# Designing an antibody Fv against a bacterial thiamine-binding protein domain

A histidine in a loop stands apart from the rest of this binding site, which is otherwise helical and rich in lysine, glutamate and alanine. The target is a bacterial thiamine-binding protein domain-containing protein, and the binder is an antibody Fv. All structures and binding effects here are inferred by computation, not measured.

Target sequence: MEPHDSHAAAPSNEPDIHLSLQVLPRVDDERLYPVIDKVIAHIAASGFKYWVGPMETTIQGPLTSLLELVKEAQQICVKEGAERIVSYVKIDYKTRGVAYEEKMAKYS

Starting design: VH: QITLKESGPTLVKPTQTLTLTCTFSGFSLSDTIIGVSWIRQPPGKALEWLASIRWSGRKYYNPSLKSRLTVTKDTSKNQVVLTMTNMDPVDTATYYCARLDLFELDYWGQGTLVTVSS VL: DIQMTQSPSSLSTSVGDRVTITCRASQDIRKYLAWYQQKPGKAPKLLIYDASRLQSGVASRFSGSGSGTDFTFTISSLQPEDVATYFCQQAYLGLVTFGQGTKLEIK

The predicted pose of the binder on its target:
Amino acid sequence: MEPHDSHAAAPSNEPDIHLSLQVLPRVDDERLYPVIDKVIAHIAASGFKYWVGPMETTIQGPLTSLLELVKEAQQICVKEGAERIVSYVKIDYKTRGVAYEEKMAKYS
Amino acid sequence: QITLKESGPTLVKPTQTLTLTCTFSGFSLSDTIIGVSWIRQPPGKALEWLASIRWSGRKYYNPSLKSRLTVTKDTSKNQVVLTMTNMDPVDTATYYCARLDLFELDYWGQGTLVTVSS
Amino acid sequence: DIQMTQSPSSLSTSVGDRVTITCRASQDIRKYLAWYQQKPGKAPKLLIYDASRLQSGVASRFSGSGSGTDFTFTISSLQPEDVATYFCQQAYLGLVTFGQGTKLEIK
Repeated sequence: MEPHDSHAAAPSNEPDIHLSLQVLPRVDDERLYPVIDKVIAHIAASGFKYWVGPMETTIQGPLTSLLELVKEAQQICVKEGAERIVSYVKIDYKTRGVAYEEKMAKYS
Repeated sequence: QITLKESGPTLVKPTQTLTLTCTFSGFSLSDTIIGVSWIRQPPGKALEWLASIRWSGRKYYNPSLKSRLTVTKDTSKNQVVLTMTNMDPVDTATYYCARLDLFELDYWGQGTLVTVSS
Repeated sequence: DIQMTQSPSSLSTSVGDRVTITCRASQDIRKYLAWYQQKPGKAPKLLIYDASRLQSGVASRFSGSGSGTDFTFTISSLQPEDVATYFCQQAYLGLVTFGQGTKLEIK
């Protein structure tokens, strides 16, 4: 799976990690995907590499920056009318860093 | 009440560096989806975006001008500063700062006219 | 960069008429398009965001539609106070671009 292109993120002294994010905002059914799409659009604007899957979005970058995106995703959902959001976050943290290409080399 | 105000010199000579300060109130750059953008408008012409800075410190620049632009923030003072080098008479314009709420500019300063002439 | 092409560049019509202005993006920006009104000597004012959502305090005669690359702004019944220049804008992927503007005048 190829990442969606975006402009390069600023350099950091933290290792790159993978963070998966799934937001489950409590909104009317017709509003669910528009709200999720706005979260994904914000991730796209961040400049980090990302991959949109059917269940979640995976992002590659420094842990601190990616946690900031998770926080921002909650506020986007609130701005769009959600009174409650359940979010699932998975973090693959490796001190020497991770890369999508290394993880996925044998499946490509 | 959300307000923004531009301050700085109104007259600049060619080759000089312009420094403009946006001072705002009623919101903070510690709000996680908020940023500040700089936009200019030459007299009678279209709006041209210059730069944006978000609460995280992430910066975005107009690619055609990025070698001349620097944007910085001071969250404790509610200020954003734009620096533009090597000014030329074609850079004469009204300069605005505006609050960036994700993808739209919902509150604007009144603007400041900057004239670049000998 | 995403280019925004706006048409017409100017428009003169009568009070009570329906006004339509279009904006075309050079690539897909989903629904993340805003419309602004700028009166002479004033800063722009946000009217519509996310293509069709009306900003608080904006009169209901203003509306917007579209997605992808083609967007439309409509004034259902032109009023004298609507004389202004109108701009579209996008900030998808973090870079901001504006249309060239449409000057609206009353005959």

Numbering is sequential along each chain and follows no antibody scheme. Binder residues are marked VH or VL, and unmarked residues belong to the target.

In the starting model, the loop histidine, His7, meets VH Tyr60 and the backbone of VL Leu93. CDR-H1 and VH Trp55 cover the helical stretch from Glu68 to Ile76. In CDR-H3, VH Leu102 reaches Lys38, His42 and Ile76, while VH Asp101 and VH Glu104 pair with Lys79. VL Asp50 forms a salt bridge with Lys38, as does VL Arg53 with Glu80.

## VL R53W

VL R53W, in CDR-L2, ranks far worse than the starting design, which remains the working design. The arginine pairs with Glu80, although it also lies near the like-charged Arg31 and Lys38. With tryptophan, the Fv cannot be placed reliably on the target. Losing the salt bridge and adding a bulky ring may cost more than any relief from repulsion.

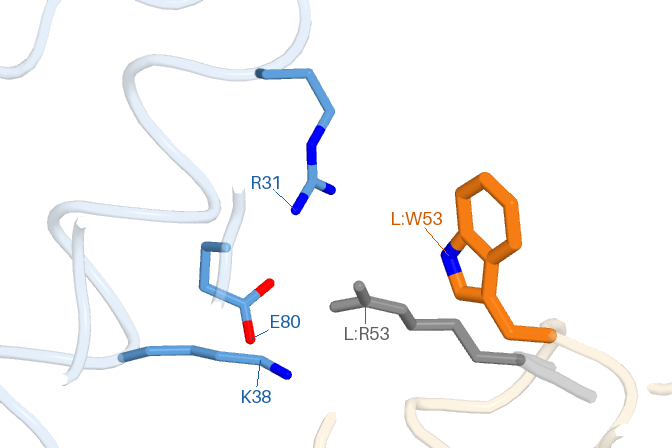
VL R53W near Arg31, Lys38 and Glu80, with the old side chain in gray, the new one in orange and target residues in blue. These views use one predicted model apiece and draw its polar contacts as dashes; the discussion ignores those that don't recur across predictions.

## VL G94L

The VL G94L candidate is a much poorer predicted binder and is dropped. This CDR-L3 glycine only grazes His7 and Ala45, whereas leucine rests against both. The added contact does not explain the result. Possibly the loop needs the small size or backbone freedom of glycine.

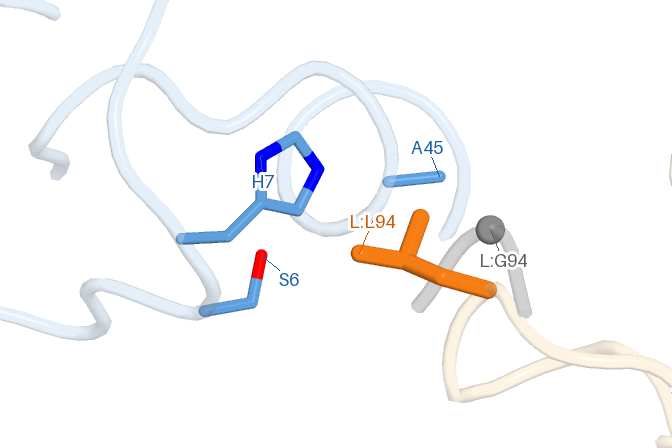
VL G94L beside Ser6, His7 and Ala45.

## VH I33L

VH I33L, in CDR-H1, is predicted to destabilize the complex, so isoleucine stays. Leucine keeps the contacts with Glu72 and Ile76 and adds Gln75, but VH Trp55 loses its packing against Glu68. Moving the side chain's branch point may disturb how neighbouring loops fit this helix.

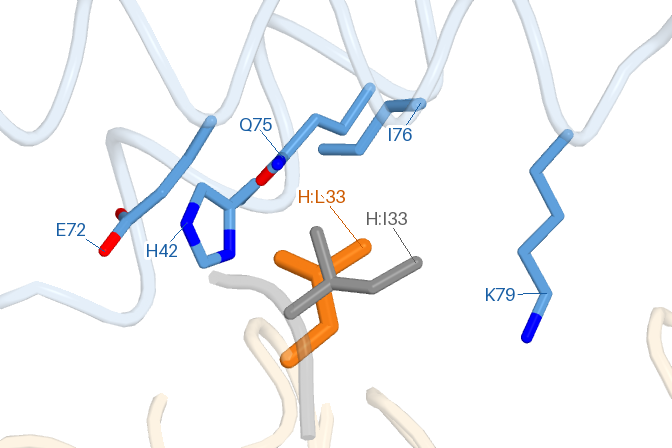
VH I33L among His42, Glu72, Gln75, Ile76 and Lys79.

## VH D31V / VL V96I

VH D31V / VL V96I ranks better, and both mutations enter the working design. In CDR-H1, the aspartate only skims Gln75, and valine has no lasting target contact. VL position 96, in CDR-L3, has none before or after.

The gains appear in CDR-H2, where VH Arg54 now packs against His42, VH Ser56 against Glu68 and VH Tyr60 against Ala45. This suggests an indirect effect on how the loops sit, which cannot be credited to either mutation alone.

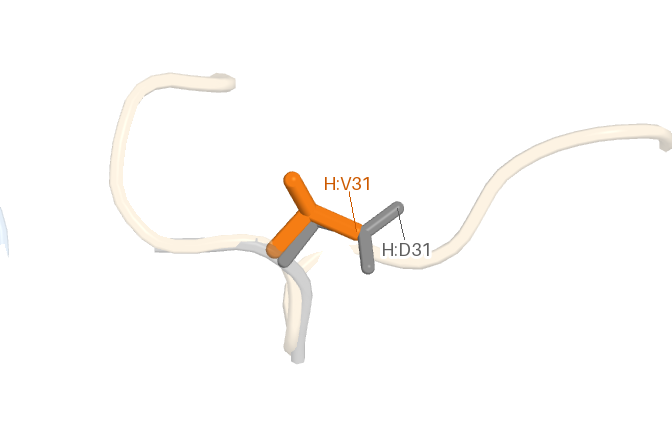
VH D31V, with no target residue close enough to be drawn.

## VH S56R / VL Y32K

Combining VH S56R / VL Y32K is predicted to be severely damaging, and neither is kept. VH Ser56 lies against Glu68, and VL Tyr32 in CDR-L1 covers Lys38 and Ala41. The mutant has no dependable binding geometry. Replacing an aromatic ring with a positive charge beside Lys38 is a plausible cause, though the larger arginine could also contribute.

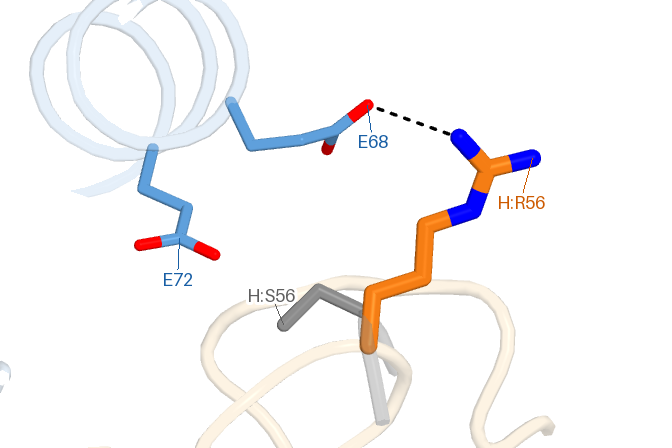
VH S56R near Glu68 and Glu72.

## VH Y60V / VL R53K

With VH Y60V / VL R53K, the Fv is expected to be a weaker binder, so the working design stands. The CDR-H2 tyrosine rests on Ala45 and hydrogen bonds to its backbone, while the short valine merely brushes His7. The VL lysine stays near Lys38 but lacks arginine's bridge to Glu80, so keeping the charge does not preserve the pairing here. The Fv shifts, and CDR-H1 loses packing with Glu72, Gln75 and Lys79. Either mutation could be responsible.

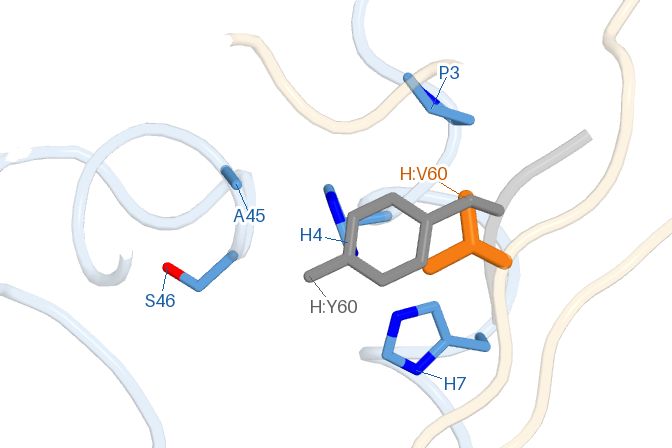
VH Y60V with His7, Ala45 and Ser46 among the surrounding residues.

## VH R58Y

VH R58Y ranks far worse and is set aside. In the working design, this CDR-H2 arginine forms a salt bridge with Glu72. Tyrosine instead lies against Ser6, His7, Ala8 and Ser46, and hydrogen bonds to the Ser46 backbone. The Fv moves, costing VH Thr32 its packing with Lys71 and Glu72, and VH Arg54 its contact with His42. The new contacts apparently fail to make up for the old arrangement.

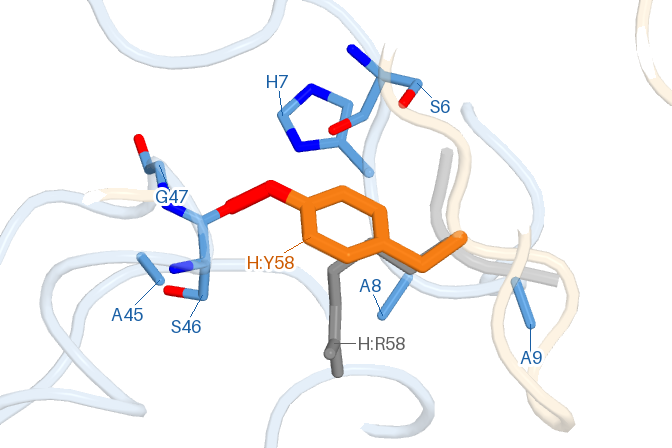
VH R58Y beside Ser6, His7, Ala8, Ala45 and Ser46.

## VL D50A

VL D50A, in CDR-L2, is predicted to destabilize the complex greatly and is not adopted. The aspartate pairs with Lys38 while sitting near the like-charged Glu80. Alanine removes the carboxylate, and no convincing bound arrangement emerges. The salt bridge probably outweighs the nearby repulsion.

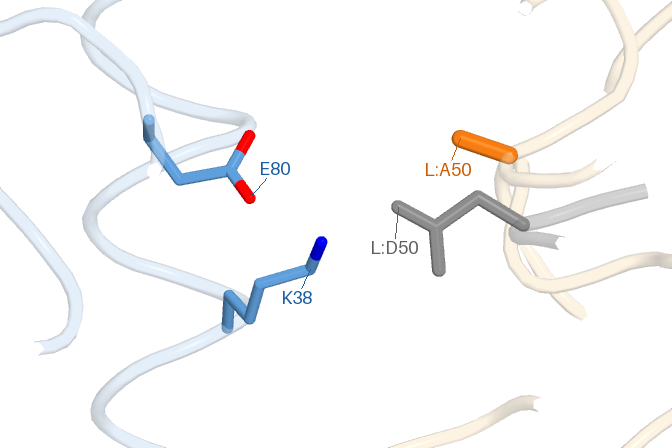
VL D50A with Lys38 and Glu80.

## VH D101Y

VH D101Y is predicted to be tolerated, ranking about level with the working design, which keeps its aspartate. That CDR-H3 residue engages Lys79 through packing, a salt bridge and a backbone hydrogen bond. Tyrosine retains only the packing. Meanwhile VH Leu102 gains contact with Lys79 and VL Tyr32 hydrogen bonds to the Lys38 backbone, although VH Ser56 leaves Glu68. An aromatic ring can lie along lysine's hydrocarbon stem, and this, with the gains elsewhere, may offset the lost bridge.

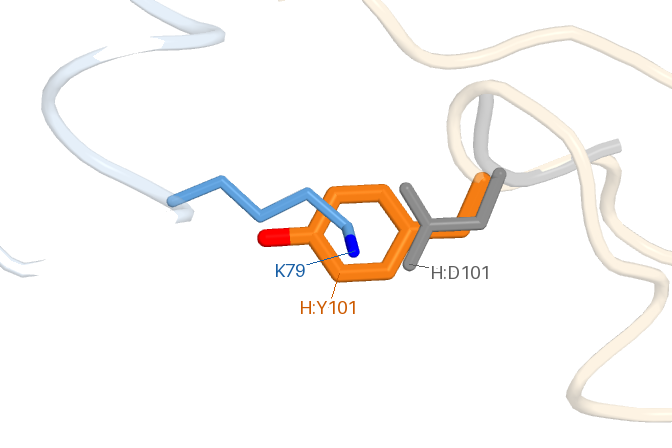
VH D101Y next to Lys79.

## VH R54E / VH D101T

The VH R54E / VH D101T candidate is a poorer predicted binder and goes no further. In CDR-H2, an arginine resting on His42 becomes a glutamate close to the like-charged Glu72. In CDR-H3, threonine maintains none of the aspartate's contacts with Lys79. Both the repulsion and the lost contacts could matter, and their effects cannot be separated.

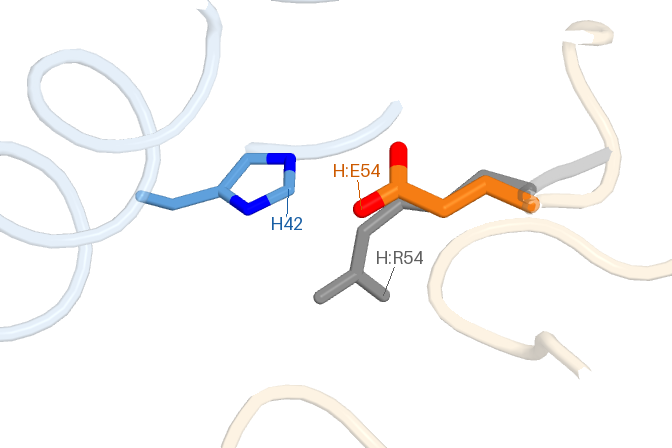
VH R54E next to His42.

## VH D101K

VH D101K is expected to give a much weaker binder and is rejected. A positive side chain replaces the aspartate paired with Lys79, and the model finds no reliable placement for the Fv. Since tyrosine is tolerated without the salt bridge, repulsion from Lys79 is a likelier explanation than loss of the bridge alone.

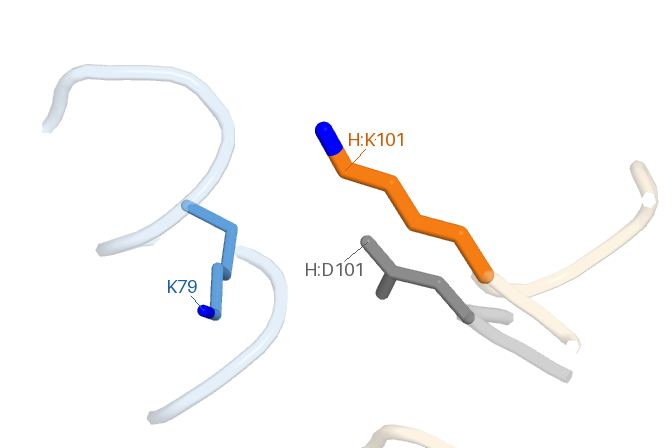
VH D101K next to Lys79.

## VH D101L / VL Y32D

Together, VH D101L / VL Y32D rank far worse, leaving the working design unchanged. Leucine removes the charge that pairs with Lys79, and aspartate removes the ring that covers Lys38 and Ala41. The resulting complex is too uncertain to assign contacts. An acid might suit Lys38, but Asp37 is also nearby and the aromatic surface is gone. The cost cannot be pinned on either mutation.

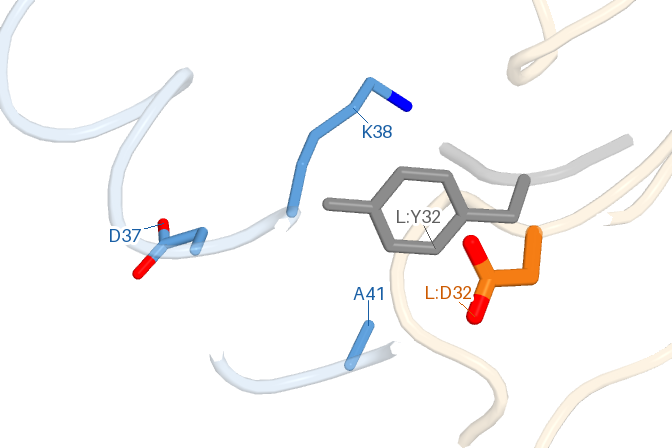
VL Y32D near Asp37, Lys38 and Ala41.

## VL K31R

VL K31R is predicted to be about neutral and is not carried forward. The CDR-L1 lysine makes only glancing contact with Pro34, and arginine makes no persistent contact. VH Ser56 loses its packing with Glu68 at no evident cost. This fits a conservative exchange at the rim of the interface.

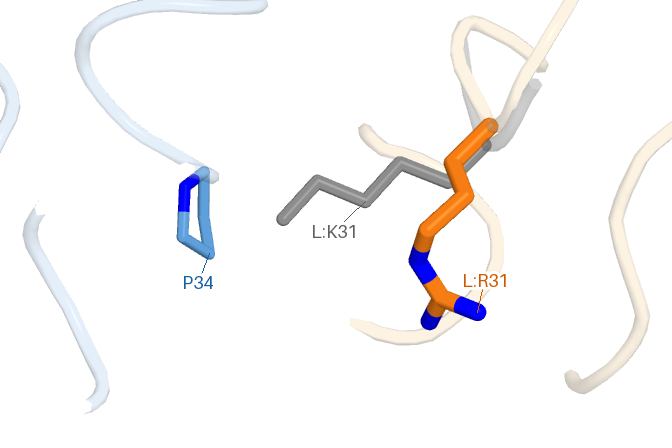
VL K31R near Pro34.

## VH T32Y / VL R53I

VH T32Y / VL R53I is predicted to be damaging, and the pair is dropped. The CDR-H1 threonine sits against Lys71 and Glu72. Tyrosine contacts Lys71 and Gln75, with a backbone hydrogen bond to the latter. The VL isoleucine loses the Glu80 bridge and finds no steady partner.

CDR-H2 contacts also change. VH Ser56 hydrogen bonds to Glu72 and VH Arg58 reaches Leu69, while VH Trp55 loses its hold on Glu68, Lys71 and Glu72. The missing bridge is a plausible contributor, in line with the other VL Arg53 replacements, but the tyrosine may share the cost.

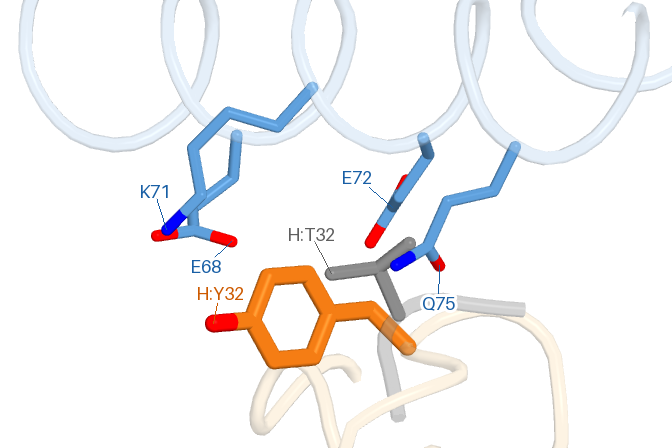
VH T32Y among Glu68, Lys71, Glu72 and Gln75.

## VH F103Y / VL D50W

The VH F103Y / VL D50W candidate ranks worse and is not retained. The CDR-H3 phenylalanine contacts Lys38, Ala41 and His42, whereas tyrosine hydrogen bonds to His42 and lies against His42 and Ala45. The VL tryptophan packs along Lys38 in place of the salt bridge.

The Fv shifts. VH Arg54 takes over the Glu72 bridge from VH Arg58 and leaves His42, and VH Tyr60 loses its bond to the Ala45 backbone. New hydrogen bonds, from VH Arg58 to Ser65 and VL Arg30 to the target's Tyr50, appear not to compensate. Either mutation could drive the rearrangement.

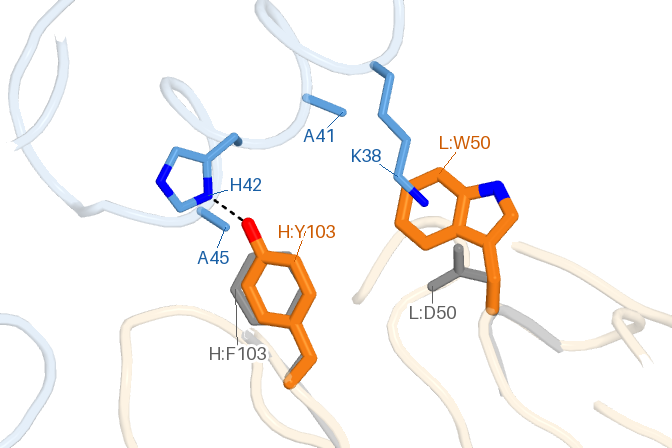
VH F103Y / VL D50W near Lys38, Ala41, His42 and Ala45, with the old binder laid onto the new pose.

## VH I33R / VH R58W

An Fv carrying VH I33R / VH R58W is expected to be a far weaker binder and is discarded. The isoleucine fits against Glu72, Gln75, Ile76 and Lys79, and the original arginine pairs with Glu72. After the mutations, no binding mode can be trusted. A positive charge near Lys79 could be unfavourable, as could another aromatic residue at VH position 58.

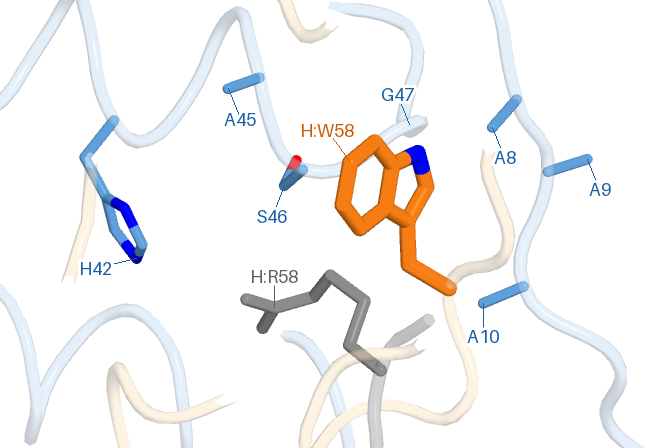
VH R58W near Ala8, His42, Ala45 and Ser46.

## VH W55G

VH W55G is a better predicted binder and becomes the working design. The CDR-H2 tryptophan covers Glu68, Lys71 and Glu72 and hydrogen bonds to Glu72, while glycine has no sustained target contact. However, VH Thr32 gains hydrogen bonds to Lys71 and Glu72 and a backbone hydrogen bond to Gln75, as VH Ile33 gives up its contact with Lys79. Removing the large ring may let CDR-H1 settle into a better polar fit with the helix.

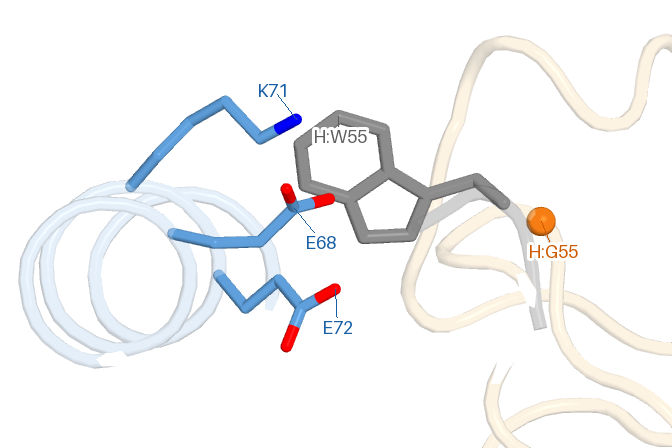
VH W55G beside Glu68, Lys71 and Glu72.

## Final design: VH D31V / VH W55G / VL V96I

The best design overall carries VH D31V / VH W55G / VL V96I. It ranks far better than the start, and its interface is predicted with confidence. None of the new residues contacts the target steadily, so the benefit appears to be indirect.

Final sequence: VH: QITLKESGPTLVKPTQTLTLTCTFSGFSLSVTIIGVSWIRQPPGKALEWLASIRGSGRKYYNPSLKSRLTVTKDTSKNQVVLTMTNMDPVDTATYYCARLDLFELDYWGQGTLVTVSS VL: DIQMTQSPSSLSTSVGDRVTITCRASQDIRKYLAWYQQKPGKAPKLLIYDASRLQSGVASRFSGSGSGTDFTFTISSLQPEDVATYFCQQAYLGLITFGQGTKLEIK

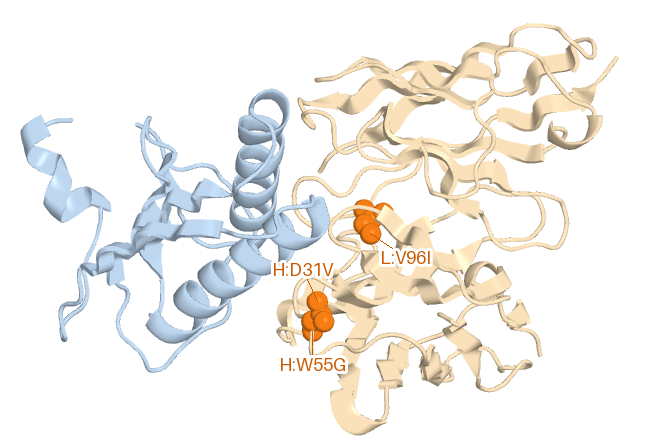
The final complex, with the target in pale blue, the binder in pale orange and side chains that differ from the start as orange spheres.

## What this target wants from a binder

The predictions favor matched charges in CDR-L2, with VL Asp50 facing Lys38 and VL Arg53 facing Glu80. Lys79 pairs with VH Glu104 and accepts aspartate or tyrosine at VH position 101. Nonpolar and aromatic side chains at VH Leu102, VH Phe103 and VL Tyr32 cover the surface around Lys38 and Ala41, and VH Tyr60 reaches His7 and the Ala45 backbone, though none of these four is tested alone.

Along the Glu68 to Ile76 stretch, the models favor a small hydrogen-bonding residue at VH Thr32, isoleucine over leucine at VH position 33, and glycine over tryptophan at VH position 55. Arginine is preferred to tyrosine at VH position 58, although in the final model it rests on Ser46 instead of pairing with Glu72.

The predictions argue against placing a lysine opposite Lys79, removing the CDR-L2 salt bridges or replacing VL Gly94 with a bulky leucine. They also disfavor extra contact that comes at the price of shifting the neighbouring loops.